Mutating an antibody against a Corynebacterium phosphopantetheine-binding protein

The target is a phosphopantetheine-binding protein from Corynebacterium: MTEENAVNNHTNEPQLTRESMKAGVGKIMNIPADQVEENESLVDQGLDSLRLVTLIEEWRTDGADIDFHAFLEADTLNEWYELLHI

The starting antibody Fv, with heavy (H:) and light (L:) chains each numbered sequentially: VH: QVQLVQSGAEVRKPGASVKVSCKASGDGFGIHILSWVRQAPGQGLEWMGSILPIIDATAYAQKFQGRVTITADESTSTAYMELSSLRSEDTAIYYCARALGLRSGFGSWGKGTLVTVSS VL: DIQMTQSPSTLSASIGDRVTITCRASEGIKNRLAWYQQKPGKAPKLLIYKASTLQSGAPSRFSGSGSGTDFTLTISSLQPDDFATYYCQQAGTLTGTFGGGTKLEIK

Co-folded model of the target and the binder:
Amino acid sequence: MTEENAVNNHTNEPQLTRESMKAGVGKIMNIPADQVEENESLVDQGLDSLRLVTLIEEWRTDGADIDFHAFLEADTLNEWYELLHI
Amino acid sequence: QVQLVQSGAEVRKPGASVKVSCKASGDGFGIHILSWVRQAPGQGLEWMGSILPIIDATAYAQKFQGRVTITADESTSTAYMELSSLRSEDTAIYYCARALGLRSGFGSWGKGTLVTVSS
Amino acid sequence: DIQMTQSPSTLSASIGDRVTITCRASEGIKNRLAWYQQKPGKAPKLLIYKASTLQSGAPSRFSGSGSGTDFTLTISSLQPDDFATYYCQQAGTLTGTFGGGTKLEIK
Repeated sequence: MTEENAVNNHTNEPQLTRESMKAGVGKIMNIPADQVEENESLVDQGLDSLRLVTLIEEWRTDGADIDFHAFLEADTLNEWYELLHI
Repeated sequence: QVQLVQSGAEVRKPGASVKVSCKASGDGFGIHILSWVRQAPGQGLEWMGSILPIIDATAYAQKFQGRVTITADESTSTAYMELSSLRSEDTAIYYCARALGLRSGFGSWGKGTLVTVSS
Repeated sequence: DIQMTQSPSTLSASIGDRVTITCRASEGIKNRLAWYQQKPGKAPKLLIYKASTLQSGAPSRFSGSGSGTDFTLTISSLQPDDFATYYCQQAGTLTGTFGGGTKLEIK
């Protein structure tokens, strides 16, 4: 199937930090990272289903252990940080 | 603005299964949450389950866990609901509905599919 | 599953009355609450989402309020077209649990 040999190279958990996640949200929403509000609703800031799925799949491909259902129900970046213990 | 076209009425005997389809017209099928809601004669609305097709994420009401399976085929823009081990109390109109967006209500509804379970 | 308790189950009212229907969630759901109107033989119609946002095309006499666990649908001045059954719904991301409904009848 796909990319099985790359899994070991992609399982580096330190790749996700508060800074990289905030930057990822900014990029997918086409706004500067410093305009992303960490304590405000991501949906209200413009995060729709497609952008959400795109972010999560990118992070899971990089090896992050993301509970997709929990991330779907979370409302803010700070809640995502809590789910990832960062 | 999306049309949800459901398959026709079904008659089944107790113990059988039924599979109802819901075809969405319009773009973006995979990124929209699609849900199944039933209504028995004279009764209220009963949410059965939902799917977000692009990641195959499903949730089911506890009452139906183990008997209902919701699937989606992105190539045909069609969702399916299969209910197994049918009983007479499963006689109902089965609606598909599509959410407006994340954490929003169901803005589009199919016309419903009558499923009758009788011996 | 989140439980939605809707009251009253039946409400009799006259044209012109102010009508209030309540809905309580078994746990906090923030503003993730929708209201629907259903007439016999038809699919439900969305009236309000996110607790208080009026759906396009819904009459302005409908309003919603509340957050957390307690929510209210208000019809400011009841019209003949408003005699129907009303449902609240917990509008989670993948979940969509309905209340038991309120049948609004002519007094």

All structures and outcomes here are computed predictions, judged at the binding interface, and none is a measurement.

The first design puts tyrosine in place of H:Arg103, in CDR-H3, and scores below the starting antibody, which remains the reference. The arginine forms a salt bridge with the target's Asp75 and hydrogen bonds to the backbone of Leu72 and Ala74 (target residues carry no prefix). With tyrosine, the complex cannot be modelled with confidence. A neutral ring is probably a poor substitute for a flexible, positive side chain beside this acidic loop.

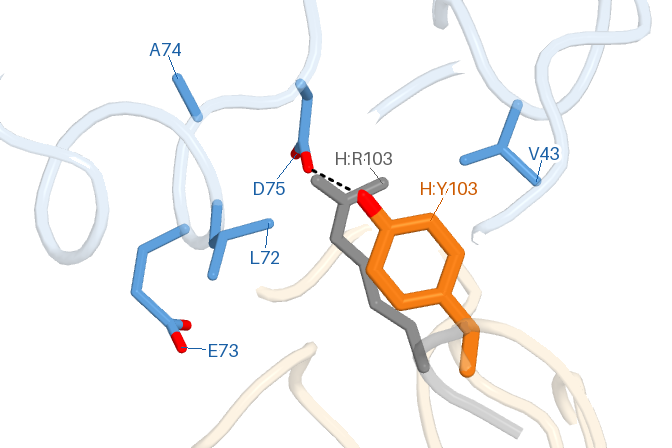
Tyrosine (orange) in place of H:Arg103 (gray), with target residues in blue, including Leu72, Ala74 and Asp75. The close-ups each come from a single predicted structure, whose polar contacts are dashed; the text follows the consensus of the predictions, so the two can differ.

Tyrosine in place of H:Ile31, in CDR-H1, scores about level with the reference and is not kept. Both residues rest against Leu50 and hydrogen bond to Ser49 through their backbone, a bond that needs no particular side chain. Elsewhere, H:Leu102 loses touch with Asp48, and L:Leu94 with Leu72.

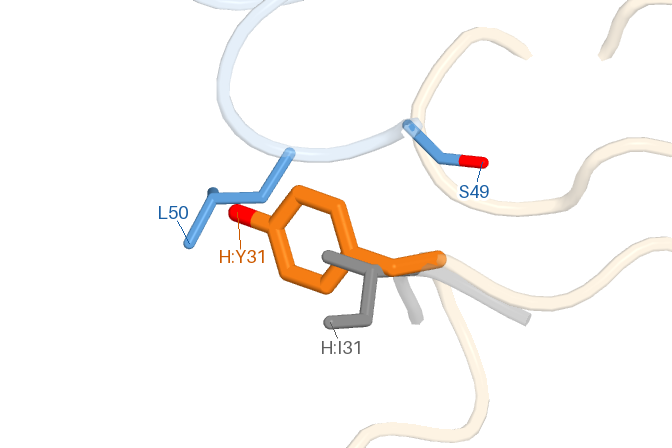
Tyrosine in place of H:Ile31, with the target's Ser49 and Leu50.

Next come two mutations together, asparagine in place of H:Leu102 and arginine in place of L:Thr93. The pair scores below the reference, with no reliable pose. In the reference, the CDR-H3 leucine sits against Val43, Asp48, Ser49 and Leu52, while the CDR-L3 threonine lies on Leu72 and hydrogen bonds with it and Glu73. Polar asparagine could be a poor match for the leucine's partly greasy site, but this design cannot separate the two mutations.

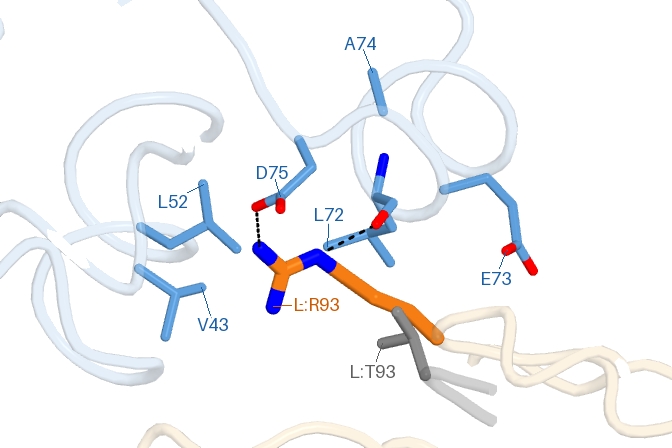
Arginine in place of L:Thr93, with target residues including Leu72, Glu73 and Asp75.

With valine in place of H:Ile55, in CDR-H2, the score is essentially unchanged. Valine is a carbon shorter but still meets the ring of Phe68, so either branched hydrophobic residue appears to serve. The reference keeps its isoleucine.

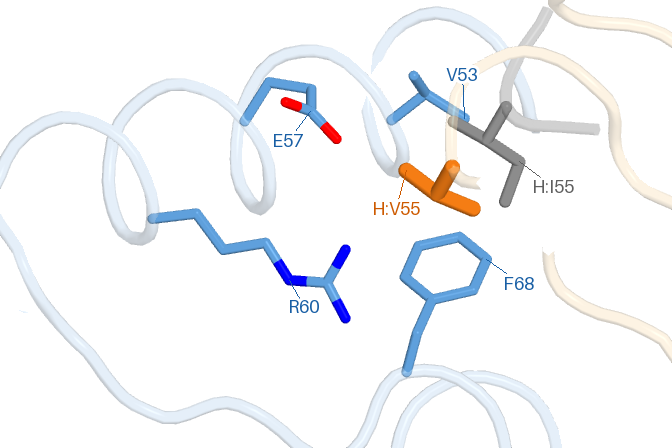
Valine in place of H:Ile55, with target residues including Val53 and Phe68.

Threonine in place of H:Leu52, in the same loop, scores below the reference. The leucine only grazes Val53, yet without it the prediction finds no dependable pose. So faint a contact does not explain the drop; perhaps the leucine helps shape CDR-H2.

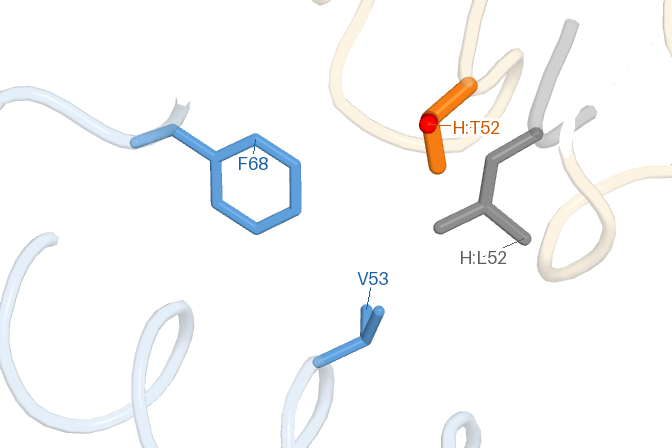
Threonine in place of H:Leu52, with the target's Val53 and Phe68.

A design with isoleucine in place of H:Leu102 and methionine in place of H:Arg103 also scores below the reference, and its placement is uncertain. Isoleucine is as greasy as leucine but branches closer to the backbone, which may change the fit against Val43 and Leu52. Methionine is long and flexible but has no charge to offer Asp75. Either could be responsible.

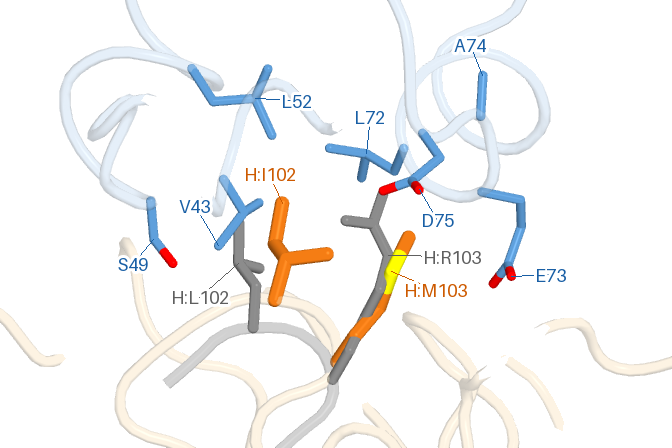
Isoleucine in place of H:Leu102 and methionine in place of H:Arg103, with target residues including Val43, Leu52 and Asp75.

Putting aspartate in place of L:Leu94, in CDR-L3, drops the design below the reference. The original side chain makes a leucine-to-leucine contact with Leu72, and the mutant yields no trustworthy complex. Aspartate likely pays twice, giving up hydrophobic packing and bringing a negative charge near Glu73.

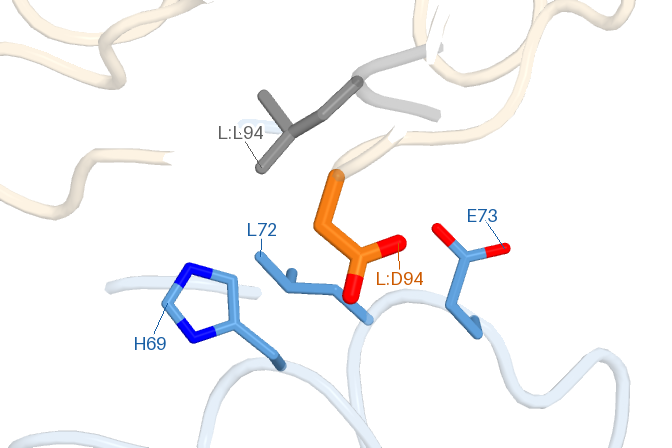
Aspartate in place of L:Leu94, with the target's His69, Leu72 and Glu73.

Serine in place of H:Thr58, combined with methionine in place of L:Lys30, scores below the reference and leaves the pose unresolved. The threonine, in CDR-H2, just brushes His69, whereas the lysine, in CDR-L1, forms salt bridges with Asp75 and Glu79. Losing that charge is the likelier cause, though neither mutation is tested alone.

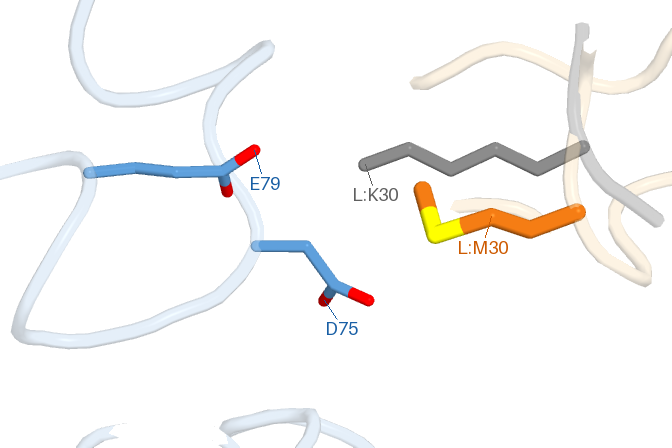
Methionine in place of L:Lys30, with the target's Asp75 and Glu79.

Arginine in place of L:Lys50 and arginine in place of L:Gly92 together score on a par with the reference, and neither is carried forward. In CDR-L2, the lysine's salt bridge to Asp44 gives way to a glancing contact with Val43. In CDR-L3, where glycine hardly reaches Glu73, arginine lies against it and forms a salt bridge. L:Leu94 also picks up His69. The gains and the loss may simply cancel.

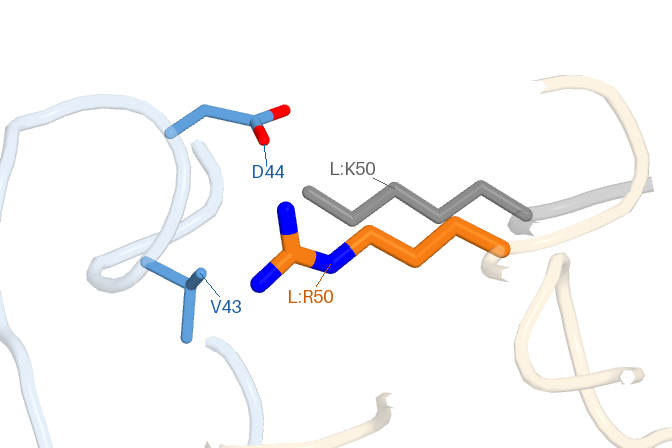
Arginine in place of L:Lys50, with the target's Val43 and Asp44.

Back in CDR-H3, phenylalanine in place of H:Leu102 with isoleucine in place of H:Arg103 scores below the reference. No convincing pose emerges. The ring may be too bulky for the leucine's site, and isoleucine's side chain can make neither the salt bridge to Asp75 nor the hydrogen bonds to the target's backbone. Again the blame cannot be divided.

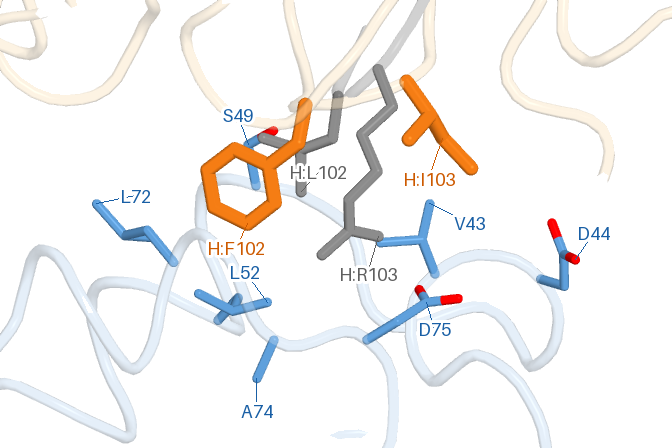
Phenylalanine in place of H:Leu102 and isoleucine in place of H:Arg103, with target residues including Val43, Leu52 and Asp75.

Arginine in place of L:Thr93, now alone, scores above the reference and becomes the new one. It gives up the threonine's hydrogen bond to Leu72 but keeps the packing there and the backbone hydrogen bond to Glu73. It also lies along Glu73 and reaches Asp75 for a salt bridge, so a long positive side chain seems well suited to this acidic patch. Other contacts shift: H:Ile31 trades packing on Leu50 for Ser49, and H:Arg103 loses its bond to Leu72. The result suggests that asparagine at H:102 was the trouble in the earlier pair.

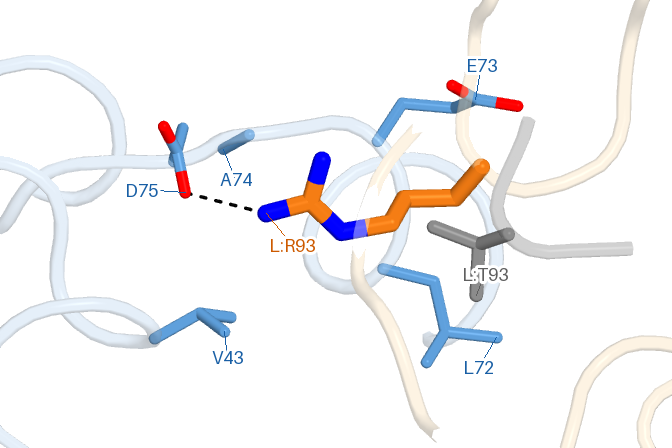
Arginine in place of L:Thr93, with target residues including Leu72, Glu73 and Asp75.

Histidine in place of L:Gly92 lifts the score above that reference and is kept. The glycine only skims Glu73, and the histidine has no consistent contact with the target, so direct contacts do not explain the gain. Elsewhere, H:Arg103 gains hydrogen bonds to the backbone of Leu72 and Glu73 and H:Leu102 regains Asp48, while some packing on Ser49 and Glu79 is lost. The histidine may act indirectly, by adjusting how the loops sit.

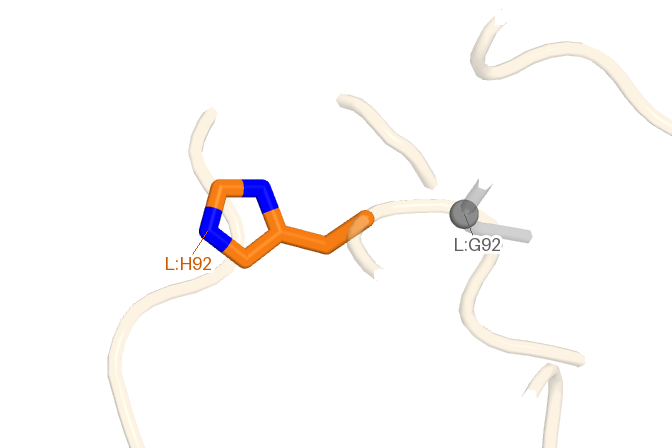
Histidine in place of L:Gly92, with the old binder laid onto the new pose and no target residue close enough to draw.

The next design has lysine in place of H:Arg103 and tyrosine in place of L:Arg32. It scores above the reference, and both mutations carry forward. The CDR-H3 arginine had touched Val43, bridged to Asp75 and bonded to the backbone from Leu72 to Ala74; lysine just lies against Glu73 and bonds to its backbone. In CDR-L1, tyrosine keeps the old hydrogen bond to Ser41 and replaces a salt bridge to Asp75 with packing and a hydrogen bond.

Around them, L:Lys30 and L:Lys50 recover salt bridges to Glu79 and Asp44, H:Leu102 gains Leu72, and L:Arg93 loses its hydrogen bond to Glu73. Possibly the positive groups around Asp75 had become crowded and this pair relieves them, but neither mutation can take the credit alone.

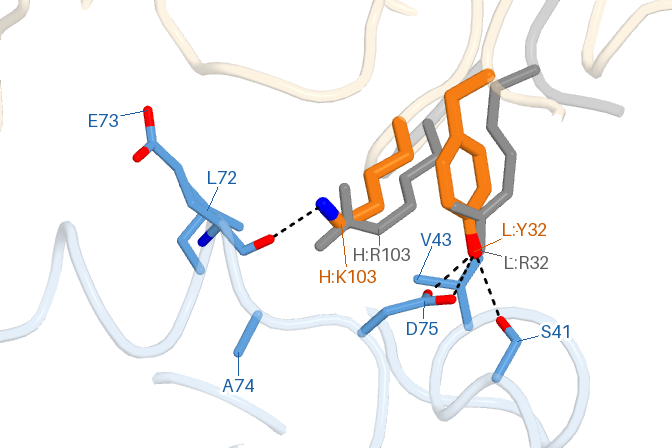
Lysine in place of H:Arg103 and tyrosine in place of L:Arg32, with target residues including Ser41, Glu73 and Asp75.

Valine in place of H:Leu102 scores far below the new reference. By now the leucine spans Val43, Leu47, Asp48, Ser49 and Leu72. Valine keeps Val43 and Ser49 and touches Leu52, but loses the rest, and the CDR-H2 contacts rearrange around Val53. Being hydrophobic is apparently not enough here: the site seems to need leucine's reach and shape.

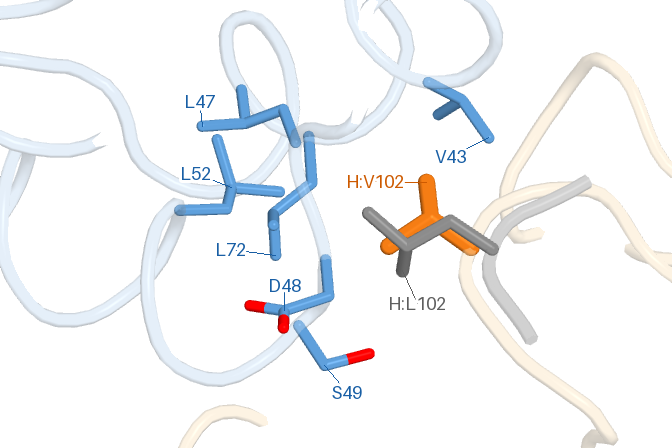
Valine in place of H:Leu102, with the target's Val43, Leu47, Asp48, Ser49, Leu52 and Leu72.

Valine in place of H:Ala57, in CDR-H2, makes no real difference to the score. It keeps the alanine's contact with Phe68 and adds His69. There seems to be room for a slightly larger side chain but little reward, and alanine stays.

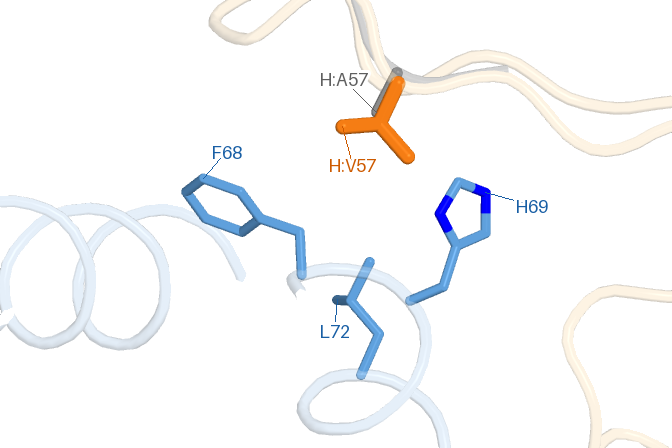
Valine in place of H:Ala57, with the target's Phe68, His69 and Leu72.

With asparagine in place of H:Ala57 and histidine in place of H:Lys103, the design lands far below the reference and has no credible pose. Asparagine brings a polar amide to the spot where alanine meets Phe68. Histidine is shorter than lysine and mostly uncharged, so it may not sustain the interaction with Glu73. Their separate effects are unknown.

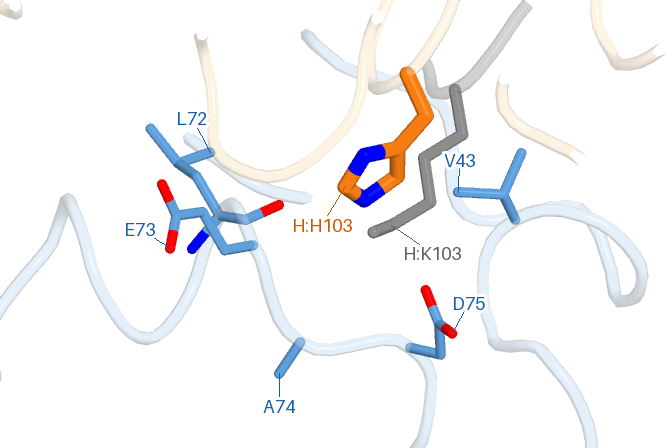
Histidine in place of H:Lys103, with target residues including Leu72, Glu73 and Asp75.

Arginine in place of H:Lys103 restores the starting residue and scores far below the reference. The lysine's hold on Glu73 gives way to a complex that cannot be placed reliably. Charge alone cannot explain this, since both residues are positive, and arginine sat well here in earlier designs that had L:Arg32. Its broader tip may be incompatible with L:Tyr32, which would make the best choice at H:103 depend on the light chain.

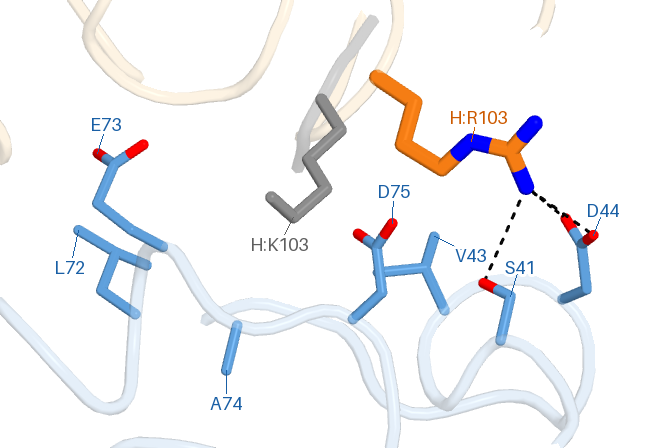
Arginine in place of H:Lys103, with target residues including Ser41, Glu73 and Asp75.

The best design overall carries H:Lys103, L:Tyr32, L:His92 and L:Arg93. It scores far above the starting antibody, and its predicted interface is of moderate confidence.

Its sequences are: VH: QVQLVQSGAEVRKPGASVKVSCKASGDGFGIHILSWVRQAPGQGLEWMGSILPIIDATAYAQKFQGRVTITADESTSTAYMELSSLRSEDTAIYYCARALGLKSGFGSWGKGTLVTVSS VL: DIQMTQSPSTLSASIGDRVTITCRASEGIKNYLAWYQQKPGKAPKLLIYKASTLQSGAPSRFSGSGSGTDFTLTISSLQPDDFATYYCQQAHRLTGTFGGGTKLEIK

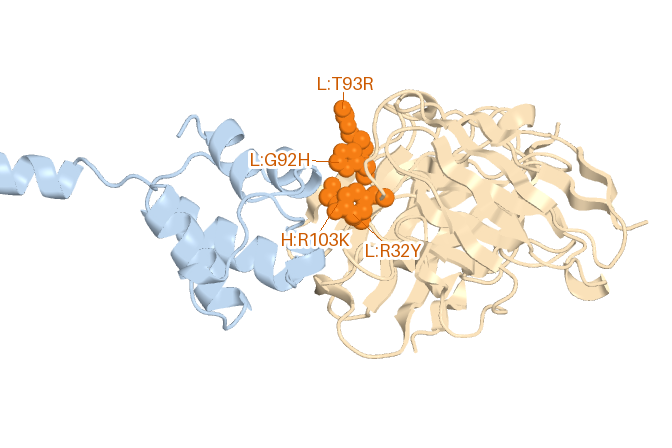
The whole final complex, with the target in pale blue, the binder in pale orange and the side chains that differ from the start as orange spheres.

The predictions favor a binder that meets this target's hydrophobic patches with well-fitted nonpolar side chains. Leucine at H:102 fills the site between Val43, Leu47 and Leu72, and leucine at L:94 covers His69, Leu72 and Glu73. Near Phe68 they favor keeping H:Leu52, while accepting isoleucine or valine at H:55 and alanine or valine at H:57. Shortening H:102 to valine, or putting threonine at H:52 or aspartate at L:94, is best avoided.

Toward the acidic residues, the predictions favor positive side chains in particular places: L:Lys30 at Asp75 and Glu79, L:Lys50 at Asp44, and L:Arg93 and H:Lys103 against Glu73. Tyrosine at L:32 hydrogen bonds to Ser41 and Asp75 and is favored together with that H:103 lysine, while histidine at L:92 helps without a lasting contact of its own. Every design with an uncharged residue at H:103 falls behind, as does arginine there alongside L:Tyr32, so the shape of each charged residue and its neighbours appear to matter along with the charge.